# Designing a minibinder for a Ruminococcus DUF2262 protein

The target is a DUF2262 domain-containing protein from Ruminococcus.

Target sequence: MFEYDESSELWIADLDNVIITCDELRDGYEEQALKIAENYASRLDEITDFLIKNGISDAFGEMTADELKDSLGVPQINIGNRTVSYTDHALDDSHIISFEYADSDLGSFMYLSIDG

Starting binder: SREDEEVERELLRRVREALEAVGVGEDEIEEVLERVRRRFEYFRRRGRDESITRIVLRSEEGGRTVRRTLEVAIYEDEDGRRRVEASATREVD

Folding the sequences together gives this model.
Amino acid sequence: MFEYDESSELWIADLDNVIITCDELRDGYEEQALKIAENYASRLDEITDFLIKNGISDAFGEMTADELKDSLGVPQINIGNRTVSYTDHALDDSHIISFEYADSDLGSFMYLSIDG
Amino acid sequence: SREDEEVERELLRRVREALEAVGVGEDEIEEVLERVRRRFEYFRRRGRDESITRIVLRSEEGGRTVRRTLEVAIYEDEDGRRRVEASATREVD
């Protein structure tokens, strides 16, 4: 499932609705990746709420929750450091949106970062 | 490079000071520093000399939501020197 990408130096599993990455392969990561892929759609409302509560509109302007969901695109989720990144979102061409999660089932979000 | 290592060291020092000034605890500071280090490496690999990073920290204190916002800028000044600025604010909702 994971293939090593030399240019990013990451192991990458493209599961269509999410792209799962890690710096090093470890036992259990394929099962974790599948679980995250299964759960991602059900977490999207919580992700959107987190982004709004933490000031996403300060960077990208006012928008509805539905507009935000439709703009995020496919996440890259590094399961080694529990980071969600949206690098191909439709909000602009110059910023990365990322945050961390504490629960292995993709929950308890923190540290919203907007980088550009 | 040695210059990138010096910029990284100054970056991490300033970020720590900014977070301490708004009352972030040591464990959270270490987590944010590691995130800042990873972002610095990401932009370095892409050849970026300049960047702006905003990180938001939320907590519940005494039944109120406290939001701390860290802003970090790396830029070249008029003399071609790389400068690092870091500041944090604290808001209570």

Every structure and binding outcome here is a computer prediction, not a measurement.

## 1. Arg39Ile

Problem: Arg39, in the binder's second helix, forms a salt bridge with target Asp115 and a hydrogen bond with target Ser98. Does Arg39Ile compromise predicted binding?

Solution: No, it's a large improvement, and this mutant becomes the parent. Ile39 rests against Asp115, while binder Arg35 gains a hydrogen bond to target Ser113. A compact nonpolar neighbour may let Arg35 settle better.

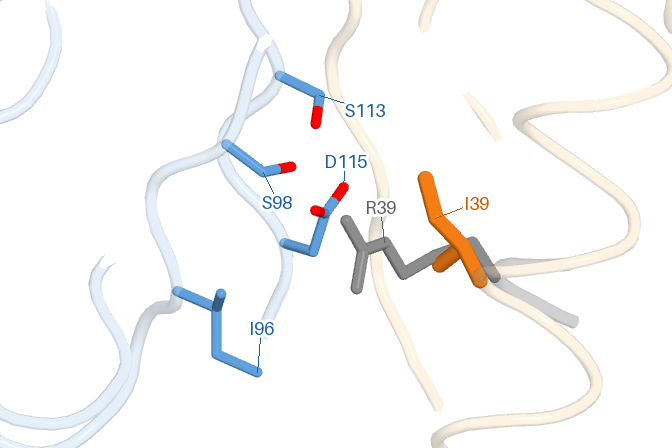
Arg39Ile, with the old side chain gray, the new one orange, and target Ile96, Ser98, Ser113 and Asp115 blue. In every panel, a dashed line is a polar contact in that particular model; the description keeps to bonds found in a majority of the models.

## 2. Arg58Asp

Problem: Arg58, on the binder's first strand, leans against target Asn54. Is Arg58Asp a help, a hindrance or neither for modelled binding?

Solution: A hindrance. Aspartate hardly reaches Asn54, and binder Arg67 loses its salt bridge to target Asp58. Negative charge may be unwelcome near that acidic residue.

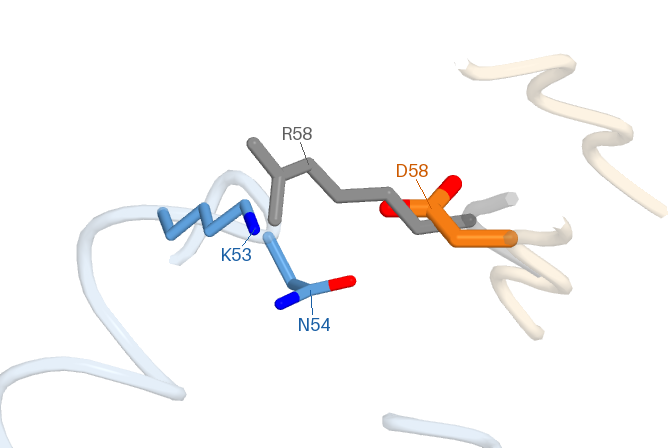
Arg58Asp beside target Lys53 and Asn54.

## 3. Arg54Thr

Problem: On the same strand, Arg54 pairs its backbone with target Ile114 and its charge with target Asp58. What happens to predicted affinity with Arg54Thr?

Solution: It holds steady, and the parent stays. The salt bridge goes but the backbone hydrogen bond survives, suggesting that strand pairing matters more here.

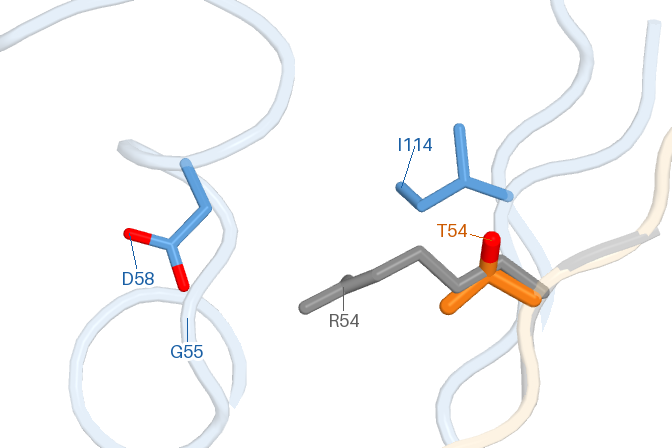
Arg54Thr with target Gly55, Asp58 and Ile114.

## 4. Arg45Asn

Problem: Arg45, late in the binder's second helix, makes a salt bridge with target Glu9. Is Arg45Asn harmful or helpful in the model?

Solution: Harmful, apparently. Asparagine finds no lasting contact with the target, probably because it lacks arginine's reach and charge.

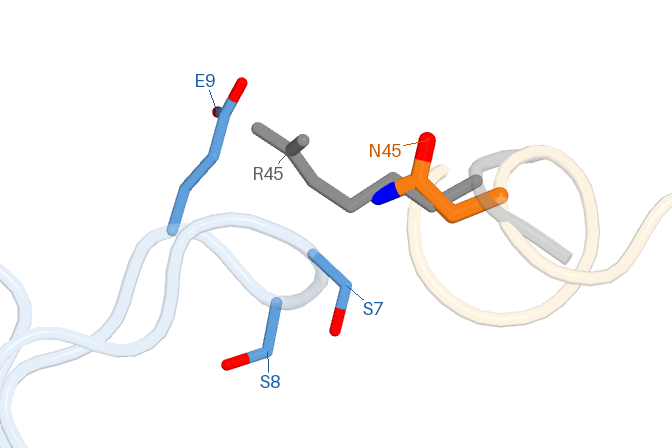
Arg45Asn near target Ser7, Ser8 and Glu9.

## 5. Tyr42Leu

Problem: Tyr42, on that helix, lies against target Ile96. Does Tyr42Leu weaken predicted binding relative to the parent?

Solution: No, it matches the parent, which is retained. Leucine loses touch with the target, but binder Arg46 and Ser51 pick up polar contacts with target Asp115, which may compensate.

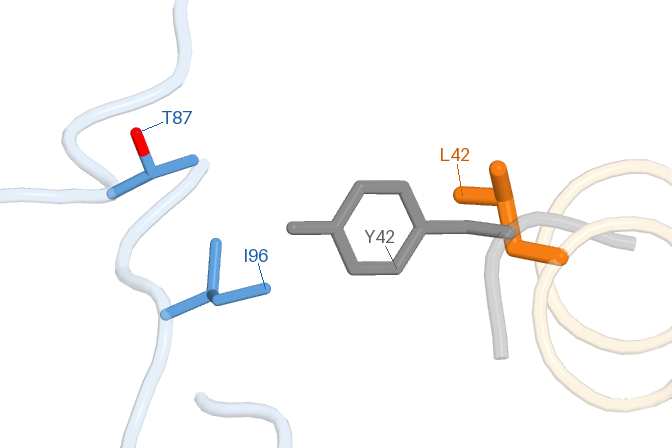
Tyr42Leu with target Thr87 and Ile96.

## 6. Glu28Met

Problem: Glu28, early in the same helix, only grazes target Tyr111. What is the verdict on Glu28Met for computed binding: help, hindrance or neither?

Solution: A hindrance. Methionine sits more snugly against Tyr111, while binder Arg58 loses contact with target Asn54. These contacts do not clearly explain the decline.

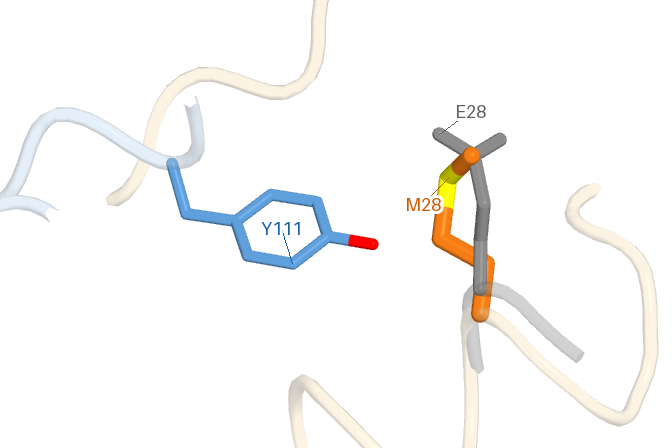
Glu28Met beside target Tyr111.

## 7. Val56Ser

Problem: Val56, on the binder's first strand, nestles against target Asn54 and pairs with the backbone of target Leu112. What does Val56Ser do to expected affinity?

Solution: It falls sharply. Serine keeps the pairing and adds a hydrogen bond to the Asn54 backbone. That probably cannot replace valine's nonpolar packing and its preference for strands.

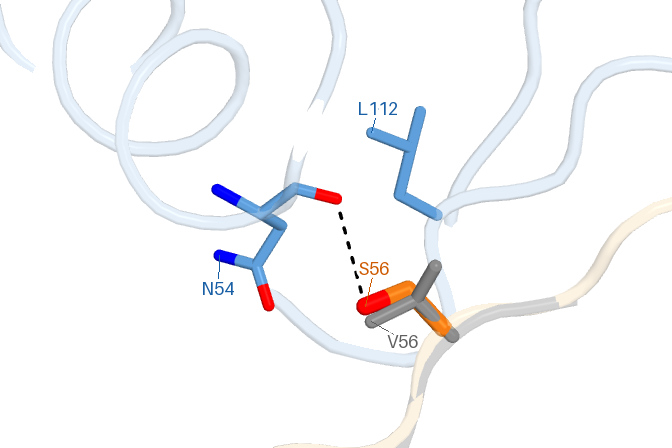
Val56Ser with target Asn54 and Leu112.

## 8. Arg35His

Problem: From the binder's second helix, Arg35 hydrogen-bonds to target Ser98, Tyr111 and Ser113, touches Phe99 and forms a salt bridge with Glu100. Is Arg35His predicted to harm or help?

Solution: To harm, and severely. Histidine contacts only Glu100. It seems too short, with too few hydrogen-bond donors, to sustain arginine's network.

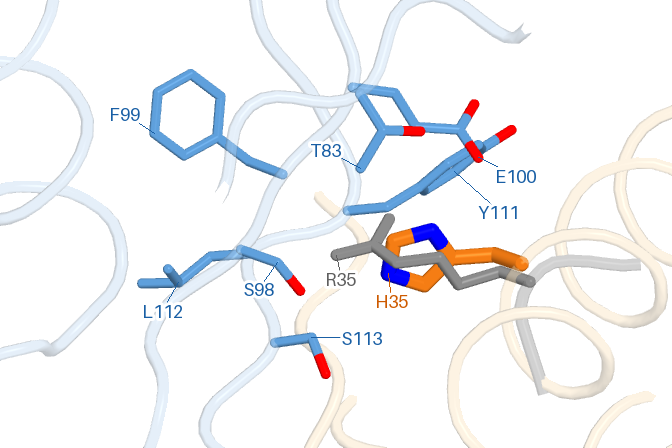
Arg35His among target Ser98, Phe99, Glu100, Tyr111 and Ser113.

## 9. Ile55Asn

Problem: Ile55, on the binder's first strand, fits against target Tyr111 and Ser113. Does Ile55Asn compromise modelled binding?

Solution: Yes, greatly. The binder can no longer be placed reliably on the target, so there are no new contacts to interpret. A polar amide likely disrupts a nonpolar anchor.

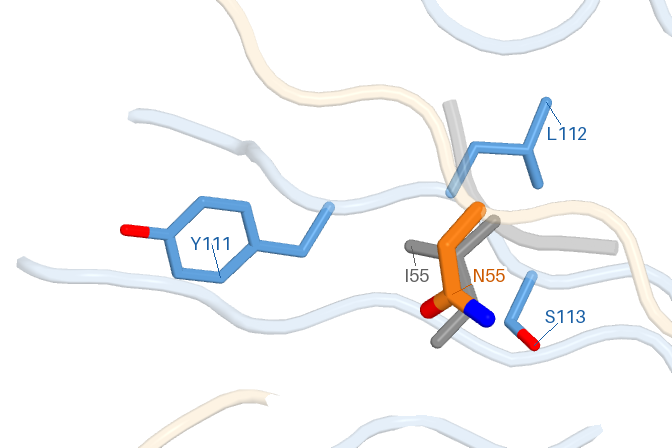
Ile55Asn with target Tyr111, Leu112 and Ser113.

## 10. Arg45Phe

Problem: Binder Arg45 still pairs with target Glu9 in the parent. Would Arg45Phe help predicted binding, hinder it or do neither?

Solution: It hinders. The ring meets target Ser7, but the salt bridge is gone, as is binder Arg48's hydrogen bond to target Gly116. Together with Arg45Asn, this suggests the position needs positive charge.

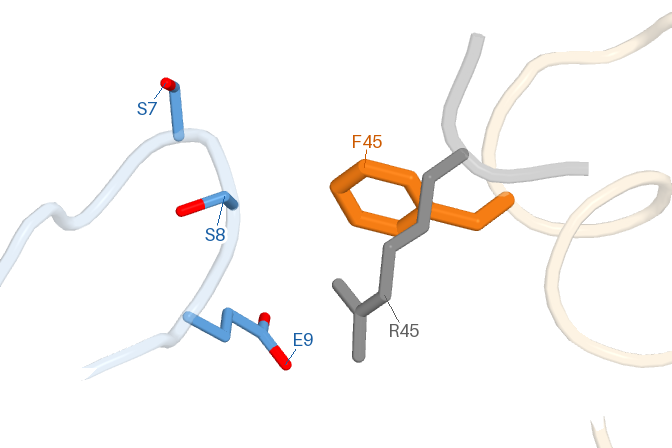
Arg45Phe near target Ser7, Ser8 and Glu9.

## 11. Glu31His

Problem: Glu31, in the binder's second helix, touches and hydrogen-bonds to target Tyr111. What happens to computed affinity when Glu31His is introduced?

Solution: It rises, and the edit joins Arg39Ile in the parent. Histidine stays against Tyr111 and hydrogen-bonds to target Glu100. Replacing an acid with a hydrogen-bond donor plausibly relieves repulsion there.

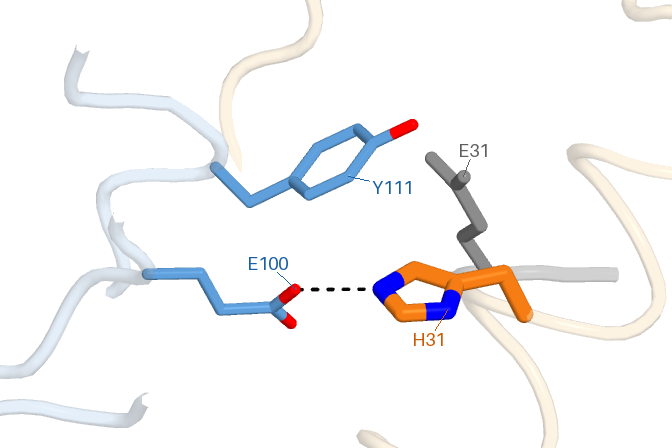
Glu31His with target Glu100 and Tyr111.

## 12. Arg38Ser

Problem: In this parent, the helix's Arg38 forms a salt bridge with target Asp23 and rests on target Asn81. Is Arg38Ser harmful or helpful to predicted binding?

Solution: Harmful, it seems. Serine keeps neither contact, presumably because it is too short to span the gap.

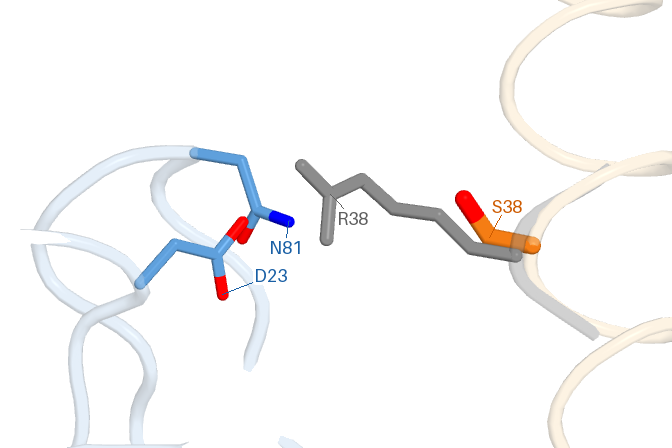
Arg38Ser with target Asp23 and Asn81.

## 13. Ile52Trp

Problem: Ile52, on the binder's first strand, shares a backbone hydrogen bond with target Gly116. Does Ile52Trp cost any predicted affinity?

Solution: No, it roughly equals the parent and is not kept. Tryptophan preserves the bond and reaches target Ile114, but the extra contact appears to bring no net benefit.

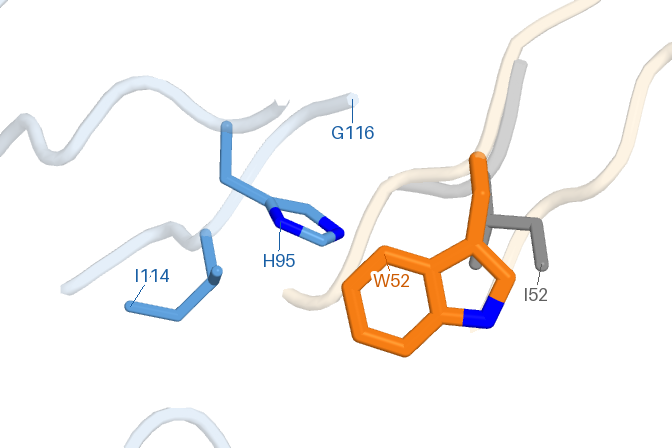
Ile52Trp near target His95, Ile114 and Gly116.

## 14. Ile39His

Problem: Ile39, in the binder's second helix, sits against target Asp115. How does the model judge Ile39His: help, hindrance or neither?

Solution: A hindrance. Histidine hydrogen-bonds to Asp115, yet binder Arg35 loses its bond to target Ser113. That bond is also absent with arginine at 39, so polar residues here may disturb Arg35.

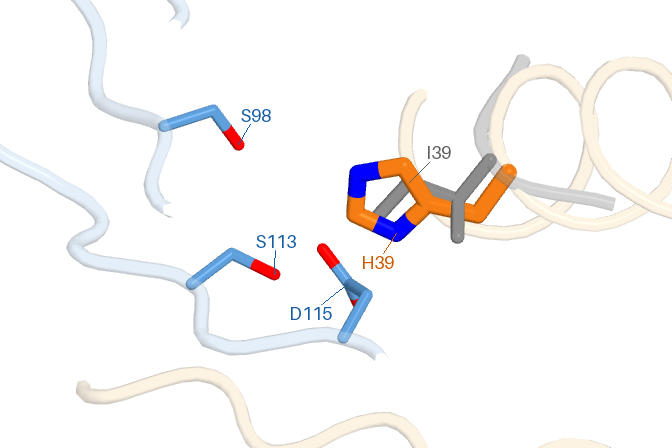
Ile39His with target Ser98, Ser113 and Asp115.

## 15. Val32Tyr

Problem: Val32, on the same helix, just brushes target Tyr111. How does expected affinity respond to Val32Tyr?

Solution: It falls steeply. Tyrosine makes fuller contact with Tyr111, but binder Arg35 loses its hydrogen bond to the backbone of target Ser98. The large ring may crowd its surroundings.

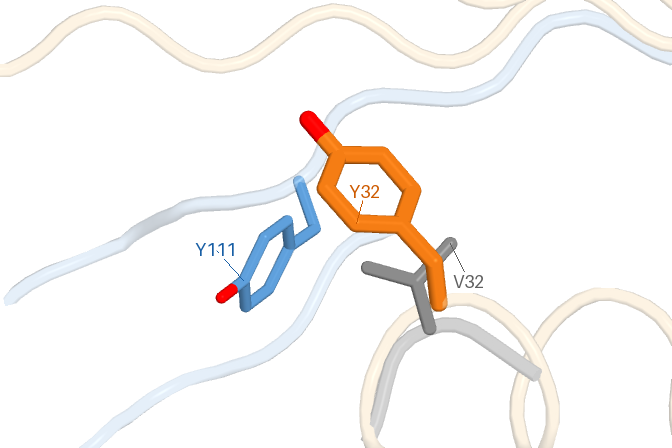
Val32Tyr beside target Tyr111.

## 16. Leu57Phe

Problem: Leu57 meets target Tyr111 from the binder's first strand. Is Leu57Phe harmful or helpful to modelled binding?

Solution: Neither, apparently, so leucine stays. Phenylalanine also lies against Tyr111, suggesting that either nonpolar side chain can do the job.

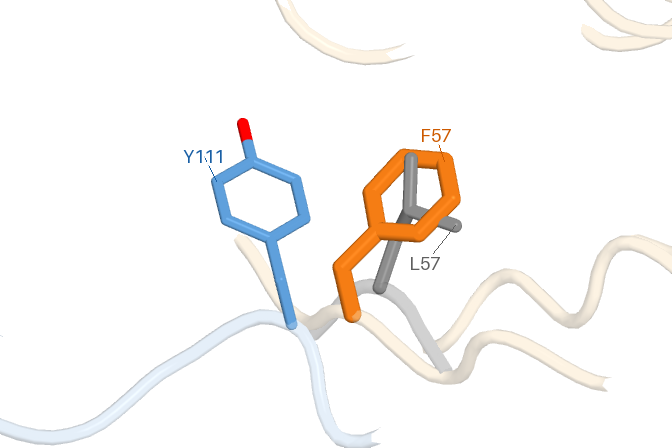
Leu57Phe beside target Tyr111.

## 17. Val32Thr

Problem: The parent's helix retains Val32, in light contact with target Tyr111. Does Val32Thr compromise predicted binding?

Solution: Yes, it does. Threonine makes no stable contact with the target. Since it is close to valine in size, the likely cause is a hydroxyl in a spot better suited to a methyl group.

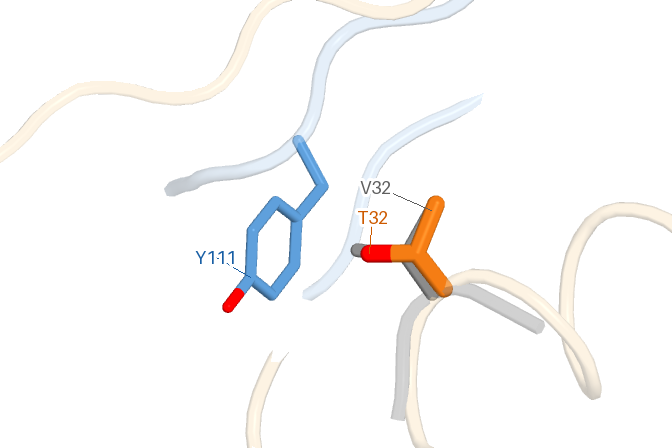
Val32Thr beside target Tyr111.

## 18. Ile52Ser

Problem: Binder Ile52 holds target Gly116 through the strand backbone alone. Is Ile52Ser a help, a hindrance or neither for computed binding?

Solution: A help, and this mutant becomes the parent. Serine keeps the backbone bond, while binder Val32, Phe43 and Val56 settle against target Tyr111, Ile96 and Asn54, respectively. The benefit may be indirect, with a smaller side chain letting the binder seat better.

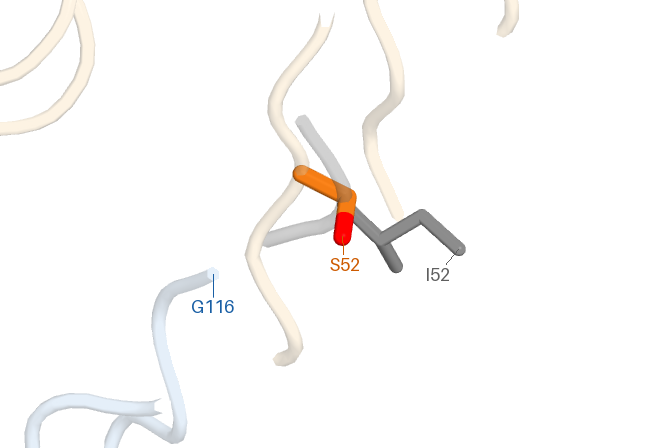
Ile52Ser beside target Gly116.

## 19. Thr53Ile

Problem: Next along the strand, Thr53 touches and hydrogen-bonds to target Asp115. What happens to predicted affinity with Thr53Ile?

Solution: It holds steady, and threonine stays. Isoleucine only skims target Ile114 and Asp115. New hydrogen bonds elsewhere, including one between binder Arg54 and Asp115, may offset the loss.

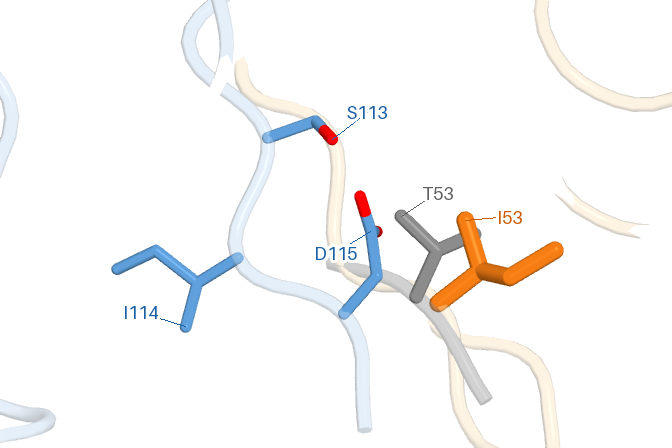
Thr53Ile with target Ser113, Ile114 and Asp115.

## What this target wants

The best design combines Glu31His, Arg39Ile and Ile52Ser, and its predicted binding is far better than the starting binder's.

Final sequence: SREDEEVERELLRRVREALEAVGVGEDEIEHVLERVRRIFEYFRRRGRDESSTRIVLRSEEGGRTVRRTLEVAIYEDEDGRRRVEASATREVD

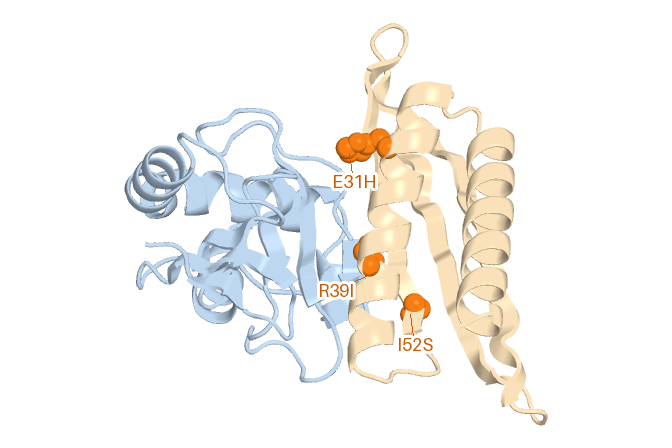
The final complex, with the target pale blue, the binder pale orange and the side chains that differ from the start as orange spheres.

The predictions favor a binder strand whose positions 52, 54 and 56 pair with the backbone of target Gly116, Ile114 and Leu112. Nonpolar Ile55 and Val56 appear to anchor it, and a small serine does best of those tried at 52. Positions 53, 54 and 57 tolerate the alternatives tested.

On the binder's helix, they favor arginine at 35 for the network around target Ser98 and Glu100, and at 38 and 45 to reach target Asp23 and Glu9. Histidine suits 31 better than glutamate does, while 32 and 39 prefer compact nonpolar side chains.

They argue against polar replacements at binder positions 32, 39, 55 and 56, a bulky ring at 32, methionine at 28 and aspartate at 58. An added contact alone is a poor guide, since several mutants gain one and still lose predicted affinity.